# Reviewing a minibinder against a Novosphingobium globin

The surface this binder covers on its target, a globin from Novosphingobium, is mostly helical. Acidic and amide side chains surround exposed isoleucines and a tyrosine, and beside them lies a patch of histidines and hydrophobic residues. The 83-residue minibinder meets this surface with two helices and a phenylalanine-rich loop.

None of these binders has been made or assayed, and every structure and effect on binding is a computed prediction.

Target sequence: MADERLGLIERGLERAAEQLGDITPLVMAAFYARFPDARASFVHHASWHPERLEAEMVDNALYCAMTWFQRRSEIEIIFDQSVPHHQHTLKIPPEWYGGLIEATLDVLEPTVPVDAGEERAAWAALRAGLLDRIASNANV

Starting binder: SERRRELFKRAAKLFISLYREYERDPNSPRIQRSLGRIYRLLRFLLNGDGDDDYDFFFFFDFEDYGLTPEEKFEFVKAVMEAL

Predicted starting complex, target first:
Amino acid sequence: MADERLGLIERGLERAAEQLGDITPLVMAAFYARFPDARASFVHHASWHPERLEAEMVDNALYCAMTWFQRRSEIEIIFDQSVPHHQHTLKIPPEWYGGLIEATLDVLEPTVPVDAGEERAAWAALRAGLLDRIASNANV
Amino acid sequence: SERRRELFKRAAKLFISLYREYERDPNSPRIQRSLGRIYRLLRFLLNGDGDDDYDFFFFFDFEDYGLTPEEKFEFVKAVMEAL
Repeated sequence: MADERLGLIERGLERAAEQLGDITPLVMAAFYARFPDARASFVHHASWHPERLEAEMVDNALYCAMTWFQRRSEIEIIFDQSVPHHQHTLKIPPEWYGGLIEATLDVLEPTVPVDAGEERAAWAALRAGLLDRIASNANV
Repeated sequence: SERRRELFKRAAKLFISLYREYERDPNSPRIQRSLGRIYRLLRFLLNGDGDDDYDFFFFFDFEDYGLTPEEKFEFVKAVMEAL
């Protein structure tokens, strides 16, 4: 039984790719505008490959968006491990983790047509699900 | 820890379920990618926090050293039997 929202998200991602191409620079600009200290941290952690790290982070955010309605438990299990690991071992606050997801969705949202109400609702449900799961893993 | 053991059990159960889907549709890139990601998560949970692997930043699935899904499944089975 396929969730109809999966098809809406897949259409939206295809449309965004057609309109925007590689969204990594847009997402990272939005993210760093909100979290300027993260740039220095990512350069340090990336060891001379910050552009590759940035692309991988955005690709992983898109993967979460692509997968949530198809196989929600995969993303939940990953967040349940990854968010606390980032916070406690890597010293990456959950706000940065969630902020990257949010920045990705903020770049995608303007590509949704104003009259596509069901698609907009699917994106809203996706955003809430992802961010709520990330927030629930803070300080665990 | 108890949390890590519980996550391992959940991830292993998911891996087995994904592997059964893989058997039915072995050419699905999505199923193959999911298997790789969950396999990497299982290896991380087994090895503990001492593995400060930079590739775990936002979880990557591209560095599974050329293992086939079948080889990954055999590993998961062996670990589950030992537990």

Each variant is built on, and compared with, the best design so far, called the baseline.

## 1. Positions 37 and 49

Aspartate in place of Arg37, with glycine in place of Asp49, gives a predicted gain. On the binder's second helix, Arg37 hydrogen bonds to target Asn60 and rests against Tyr63. Asp37 gives up both contacts and sits near the like charge of target Glu74, while binder Arg33 takes over the bond to Asn60. Binder Phe57 loses touch with target His86, and loop position 49 has no lasting contact before or after. These contacts do not readily explain the gain, and neither substitution can be credited alone. Both enter the baseline.

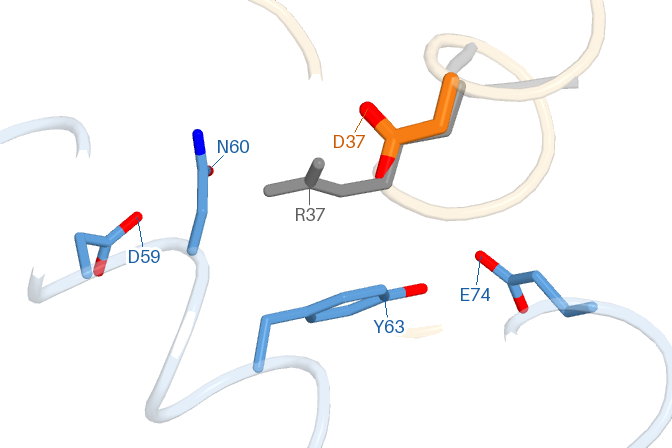
Aspartate in place of Arg37 near target Asp59, Asn60, Tyr63 and Glu74, with the old side chain gray, the new one orange and target residues blue. Throughout, dashed lines are the polar contacts of just the one model drawn; the text follows the consensus of the predictions, so the two can differ.

## 2. Position 53

With tyrosine in place of Asp53, predicted affinity is far lower. This binder loop residue only grazes target His45, yet the variant has no reliably modelled binding mode. So faint a contact cannot account for the loss; the bulky ring may disturb the loop's shape.

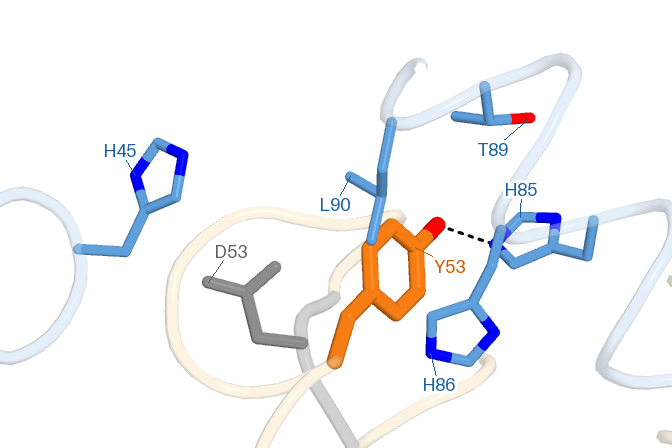
Tyrosine in place of Asp53, with target His45, His85, His86, Thr89 and Leu90.

## 3. Position 53

Serine in place of Asp53 brings a large predicted loss. Again the complex cannot be modelled with confidence. Serine is small and polar, so bulk cannot explain both results. The aspartate's carboxylate more likely matters, perhaps by organizing the binder loop, and Asp53 stays.

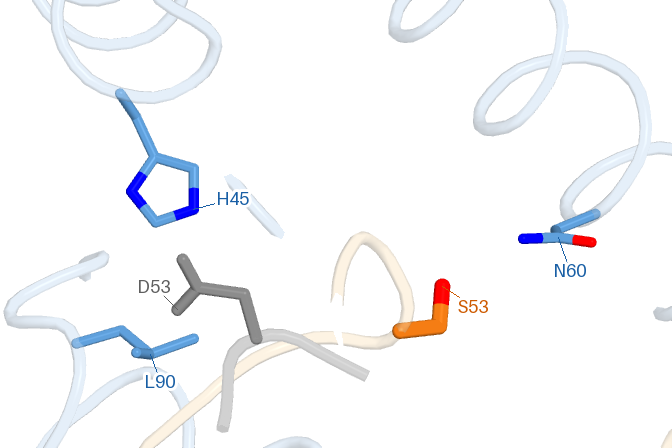
Serine in place of Asp53, overlaid on the baseline pose near target His45, Asn60 and Leu90.

## 4. Positions 20 and 57

This variant has aspartate in place of Arg20 and serine in place of Phe57, and its predicted affinity is much lower. Arg20, on the binder's first helix, has no consistent target contact. In the loop, Phe57 nestles against target Met57, Tyr97 and Leu100, and its backbone hydrogen bonds to Asn60 and His86. No dependable pose remains. Losing the ring from a hydrophobic patch is the likelier cause, though the charge reversal may contribute.

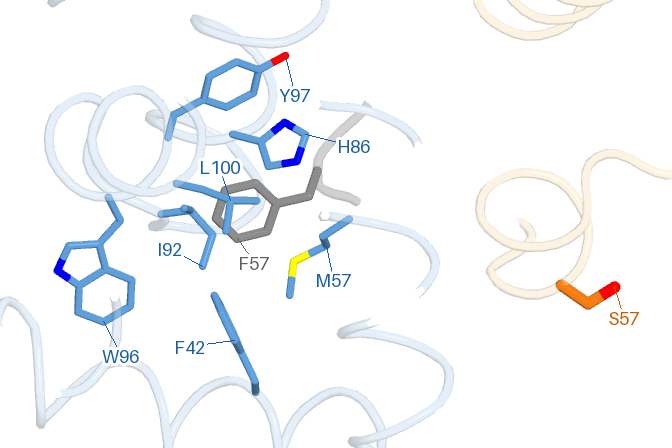
Serine in place of Phe57, overlaid on the baseline pose among target Phe42, Met57, His86, Tyr97 and Leu100.

## 5. Positions 10 and 18

Glutamate in place of Arg10 and proline in place of Leu18 together produce a large predicted loss. On the binder's first helix, Arg10 lies against target Ile77 and forms a salt bridge with Asp80, despite nearby Arg133. Leu18 leans on target Arg71. The variant's placement is uncertain, and either change could be responsible: glutamate would repel Asp80, and proline tends to break a helix.

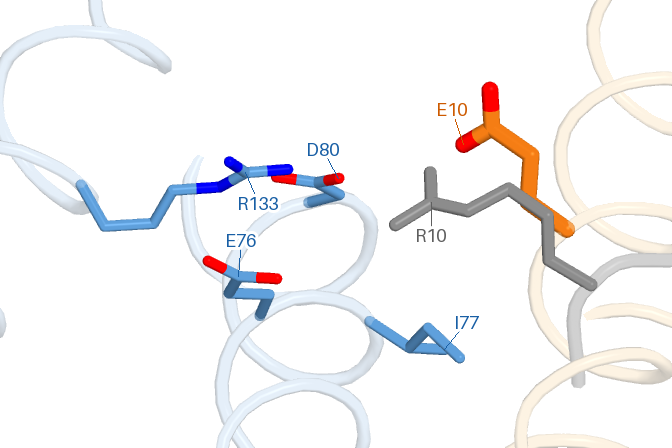
Glutamate in place of Arg10, overlaid on the baseline pose beside target Glu76, Ile77, Asp80 and Arg133.

## 6. Position 56

Tyrosine in place of Phe56 leaves predicted affinity about the same. In the binder loop, Phe56 sits among target Phe42, His45, Leu53, Met57, His86 and Ile92. Tyr56 exchanges that packing for a backbone hydrogen bond to His86, which binder Phe57 now also touches. Binder Leu45 replaces Leu41 against target Gln81. The rearrangements appear to cancel, and the baseline is unchanged.

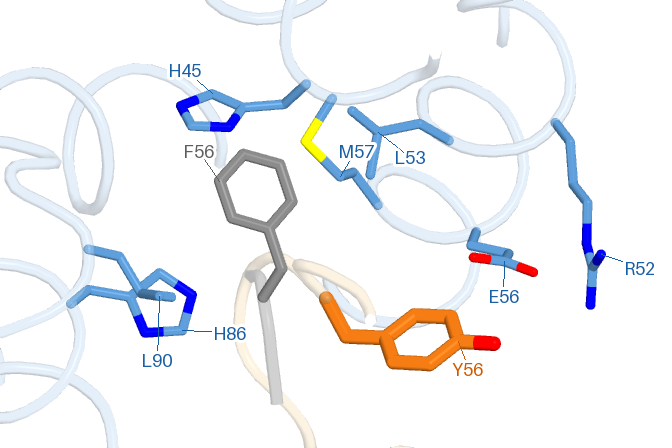
Tyrosine in place of Phe56, with target His45, Leu53, Met57, His86 and Leu90.

## 7. Positions 33 and 41

A steep predicted loss follows from leucine in place of Arg33 and tyrosine in place of Leu41. Both lie on the binder's second helix. Arg33 pairs with target Asp59, hydrogen bonds to Asn60 and rests on Tyr63, while Leu41 fits against Ile77, Ile78 and Gln81. The variant finds no convincing pose. Leucine cannot make arginine's polar bonds, and tyrosine may crowd the isoleucines, but the effects are not separated.

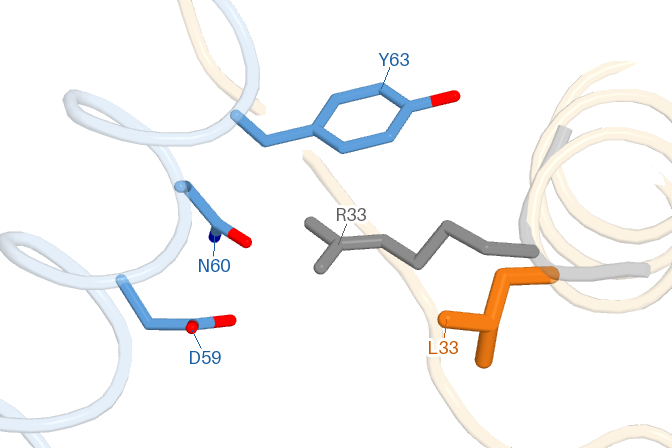
Leucine in place of Arg33, overlaid on the baseline pose near target Asp59, Asn60 and Tyr63.

## 8. Positions 18 and 37

With isoleucine in place of Leu18 and glutamate in place of Asp37, predicted affinity is far lower. In the baseline, Leu18 touches target Arg71 and Asp37 lies near Glu74; the variant cannot be placed reliably. The contacts say little about why such conservative changes cost so much. Isoleucine branches close to the backbone and may suit the first helix less well.

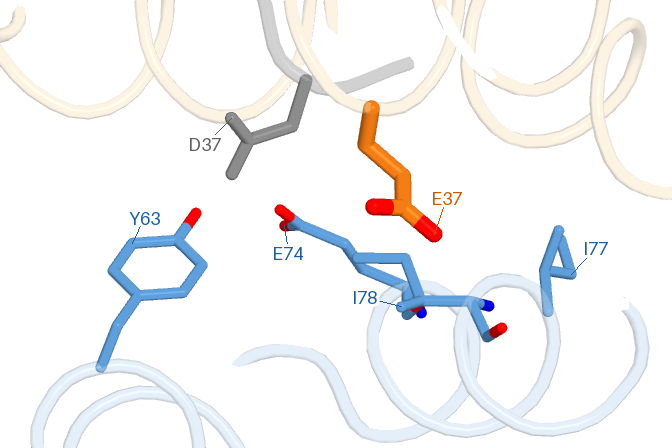
Glutamate in place of Asp37, overlaid on the baseline pose with target Tyr63, Glu74, Ile77 and Ile78.

## 9. Position 30

Methionine in place of Arg30 makes no clear difference to predicted affinity. Early in the binder's second helix, Arg30 forms a salt bridge with target Glu10, hydrogen bonds to Gln70 and touches Met66. Met30 lies against Tyr63 and Met66, and binder Leu45 reaches target Gln81. Nonpolar packing seems to compensate for the lost polar bonds. The baseline keeps Arg30.

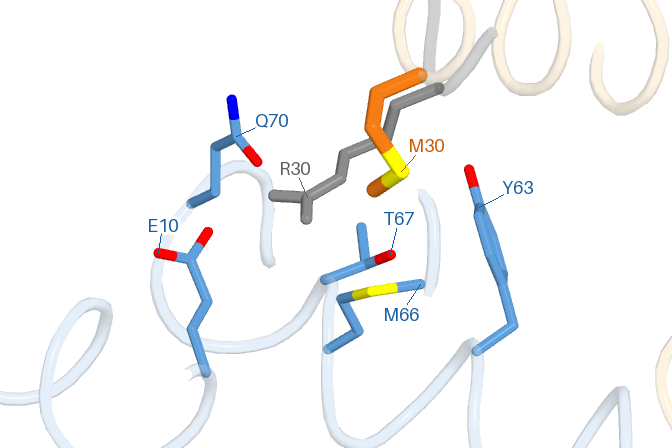
Methionine in place of Arg30, with target Glu10, Tyr63, Met66, Thr67 and Gln70.

## 10. Position 33

For serine in place of Arg33, the predicted loss is large. The short side chain loses the salt bridge to target Asp59 and the hydrogen bond to Asn60, only brushing Tyr63, and the binder shifts on the target. This lone substitution suggests that arginine's reach and charge anchor the second helix, which also fits the result in variant 7.

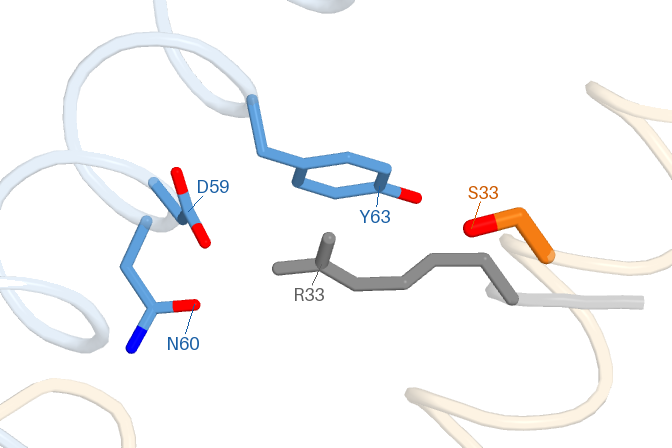
Serine in place of Arg33, beside target Asp59, Asn60 and Tyr63.

## 11. Position 3

Predicted affinity is much lower with tyrosine in place of Arg3. At the start of the binder's first helix, Arg3 hydrogen bonds to the backbone of target Asp80 and to Asn137, and lies against Val140. With tyrosine, no trustworthy pose emerges. A rigid ring with one hydroxyl probably cannot bridge these sites as a flexible arginine does.

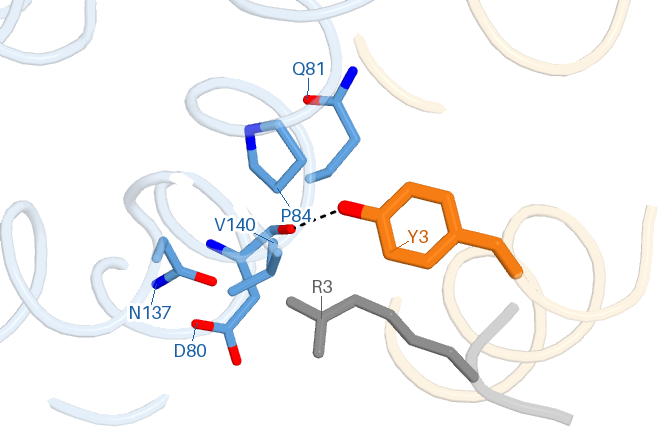
Tyrosine in place of Arg3, overlaid on the baseline pose near target Asp80, Pro84, Asn137 and Val140.

## 12. Positions 21 and 56

Glutamine in place of Glu21, combined with glutamate in place of Phe56, gives a predicted loss. On the first helix, the salt bridge from binder position 21 to target Arg71 fades to a glancing touch. In the loop, the ring's broad packing gives way to slight contact with target Glu56 and His86. Binder Phe57 and Phe58 pick up target His86 and Leu100, respectively, while binder Arg30 approaches the like charge of Arg71. Either substitution could explain the loss, and neither is kept.

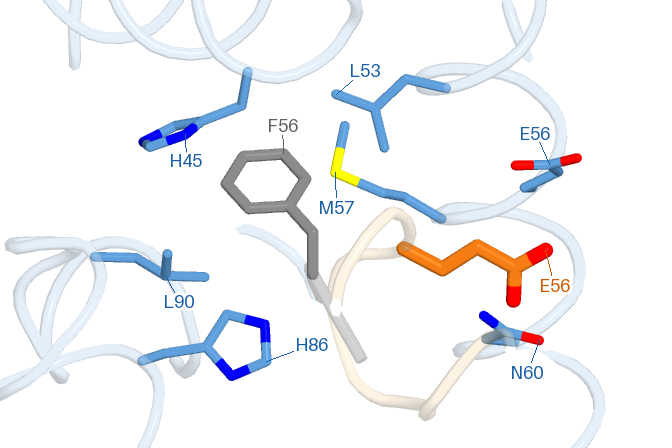
Glutamate in place of Phe56, among target His45, Leu53, Glu56, Met57 and His86.

## 13. Position 41

Predicted affinity is higher with valine in place of Leu41. The smaller side chain keeps the contacts with target Ile77, Ile78 and Gln81. Binder Leu7 now reaches Ile77 and binder Asp37 reaches Ile78, although Phe56 loses its packing against target Leu53. Trimming this residue may let both helices settle closer to the isoleucines. Val41 joins the baseline.

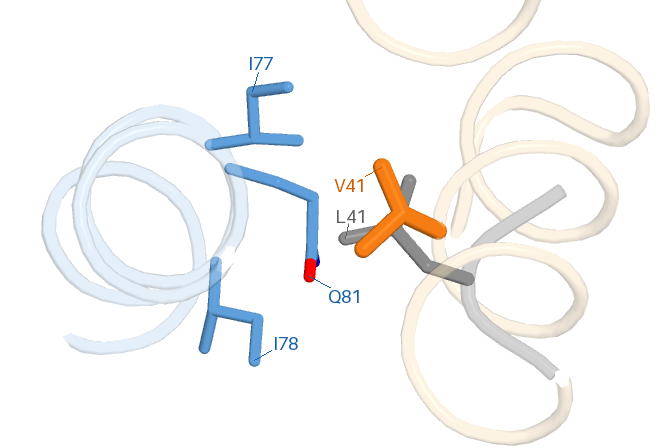
Valine in place of Leu41, against target Ile77, Ile78 and Gln81.

## 14. Position 37

Glutamate in place of Asp37 leaves predicted affinity essentially unchanged. The longer side chain still touches target Ile78, adds Tyr63 and no longer sits close to Glu74, without evident benefit. Asp37 stays. This tolerance points to Ile18 as the problem in variant 8, although that variant had a different baseline.

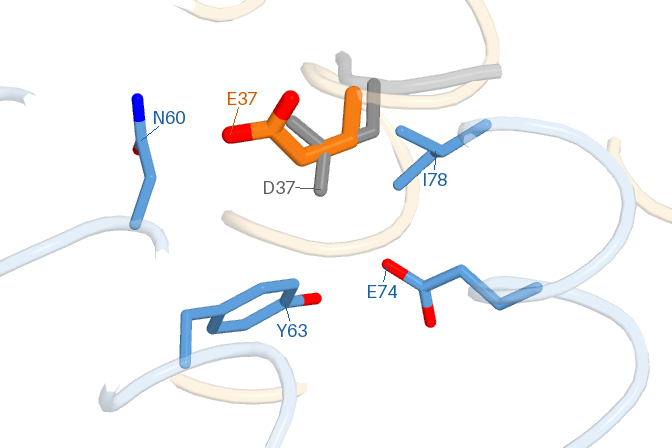
Glutamate in place of Asp37, with target Asn60, Tyr63, Glu74 and Ile78.

## 15. Positions 56 and 57

With tyrosine in place of both Phe56 and Phe57, predicted affinity holds about level. In the current baseline, Phe56 only skims target His45 and Leu53, and Phe57 has no persistent contact. Tyr57 now occupies that site, while Tyr56 lightly touches His86 and Leu90. Binder Phe58 gains a backbone hydrogen bond to His86 and contact with Leu100, and Phe59 meets Asn60. The loop seems able to rearrange its rings with little net effect, and the baseline stands.

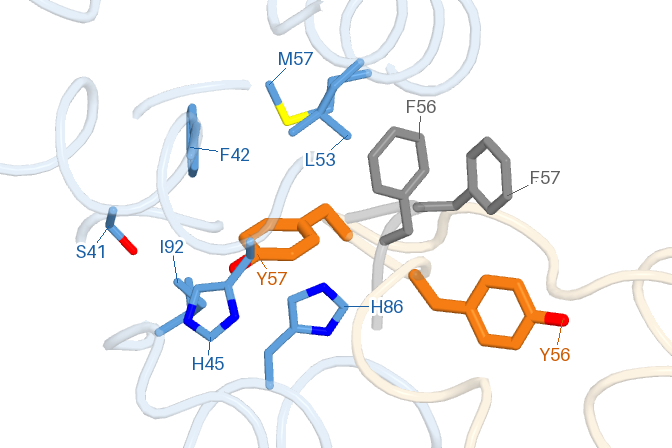
Tyrosine in place of Phe56 and Phe57, with the old binder overlaid on the new pose near target Phe42, His45, Leu53 and His86.

## 16. Positions 37 and 56

Asparagine in place of Asp37 and tyrosine in place of Phe56 yield a predicted gain. Asn37 keeps the contact with target Ile78 and turns an unfavorable pairing with Glu74 into a hydrogen bond. Where Phe56 makes only light contact, Tyr56 hydrogen bonds to target His45 and fits against His45, Leu53, Leu90 and Ile92. Tyr56 brings no predicted gain in variants 6 and 15, so Asn37 or the combination may be responsible, but asparagine is not tried alone. Both enter the baseline.

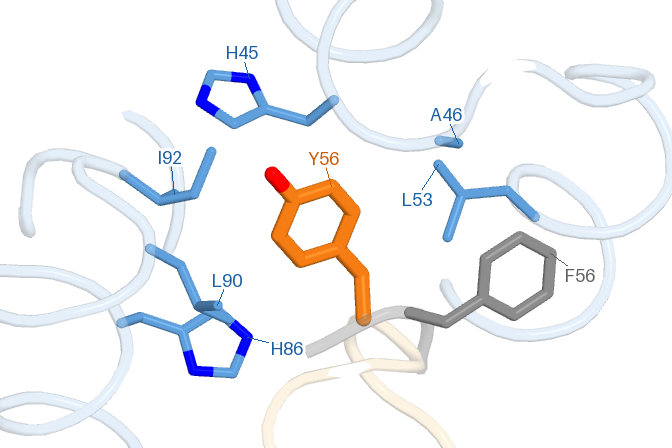
Tyrosine in place of Phe56, with the old binder overlaid on the new pose near target His45, Leu53, Leu90 and Ile92.

## 17. Positions 37 and 56

Arginine in place of Asn37, with phenylalanine in place of Tyr56, lowers predicted affinity. These are the starting residues. Arg37 bonds to target Asn60 instead of Glu74 and touches Tyr63 and Ile78. Phe56 loses the bond to His45 and the surrounding packing, resting on His86 instead. Binder Ile38 and Val41 both leave target Ile77, and Arg30 trades packing with Met66 for Gln70. The looser fit plausibly explains the loss, and the baseline keeps Asn37 and Tyr56.

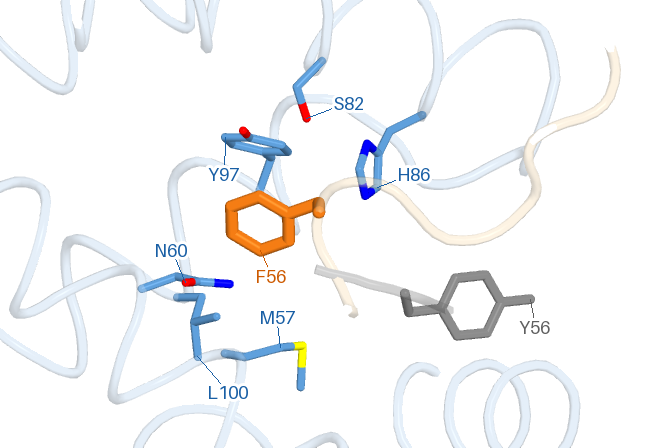
Phenylalanine in place of Tyr56, with the old binder overlaid on the new pose near target Met57, Asn60, His86 and Tyr97.

## 18. Positions 3 and 21

Glutamate in place of Arg3 and leucine in place of Glu21 cause a large predicted loss. Glutamate cannot donate arginine's hydrogen bonds to the target's Asp80 backbone and Asn137, and leucine cannot form a salt bridge with Arg71. No credible pose is found, perhaps because the first helix loses a tether at each end. Neither substitution is kept.

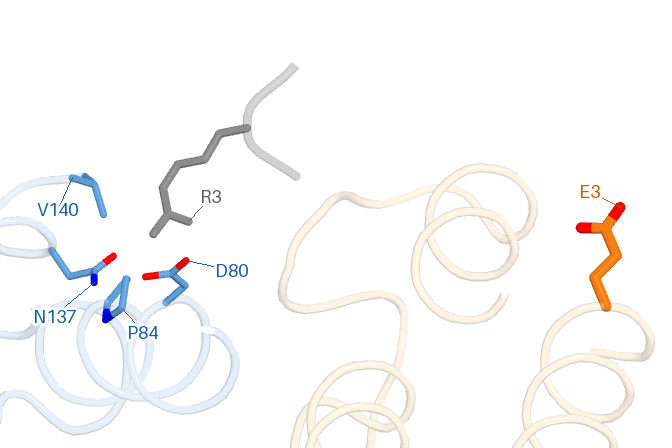
Glutamate in place of Arg3, overlaid on the baseline pose near target Asp80, Pro84, Asn137 and Val140.

## The resulting design

Variant 16 is the best overall, with a confidently modelled interface and much higher predicted affinity than the starting binder. It differs from the start at Asn37, Val41, Gly49 and Tyr56.

Final binder: SERRRELFKRAAKLFISLYREYERDPNSPRIQRSLGNIYRVLRFLLNGGGDDDYDYFFFFDFEDYGLTPEEKFEFVKAVMEAL

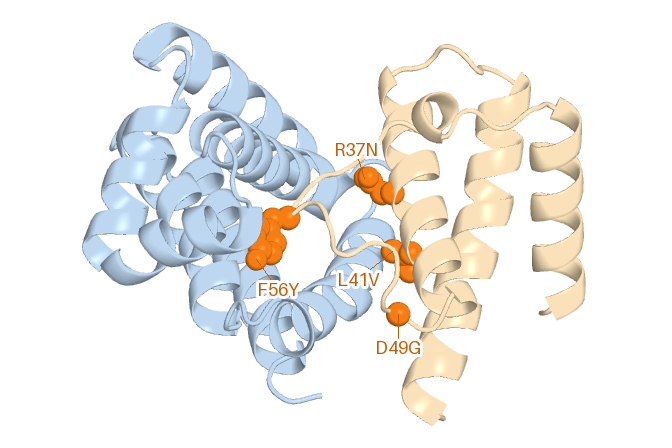
The final complex, with the target pale blue, the binder pale orange and side chains that differ from the start as orange spheres.

## What this target wants

The predictions favor long, charged side chains around a compact nonpolar center. The clearest cases are binder Arg3, reaching target Asp80 and Asn137, and Arg33, reaching Asp59 and Asn60. Arg10 opposite Asp80, and Leu18 and Glu21 opposite Arg71, also look worth keeping, though they are changed only in pairs. Position 30 accepts arginine or methionine.

At the center, binder Leu7, Leu14, Ile38 and Val41 cover target Ile77, with valine favored over leucine at 41. Beside target Glu74, the best design uses a neutral hydrogen-bonding residue, Asn37. In the loop, the predictions favor aromatic rings at 56 and 57, with Tyr56 facing target His45 and Leu53, although the rings' partners vary between models.

The changes to avoid are replacing Arg3, Arg33 or Asp53, the last despite its slight target contact. On the weaker evidence of paired substitutions, the predictions also disfavor proline or isoleucine at 18, a bulky ring at 41, and removing the rings at 56 or 57.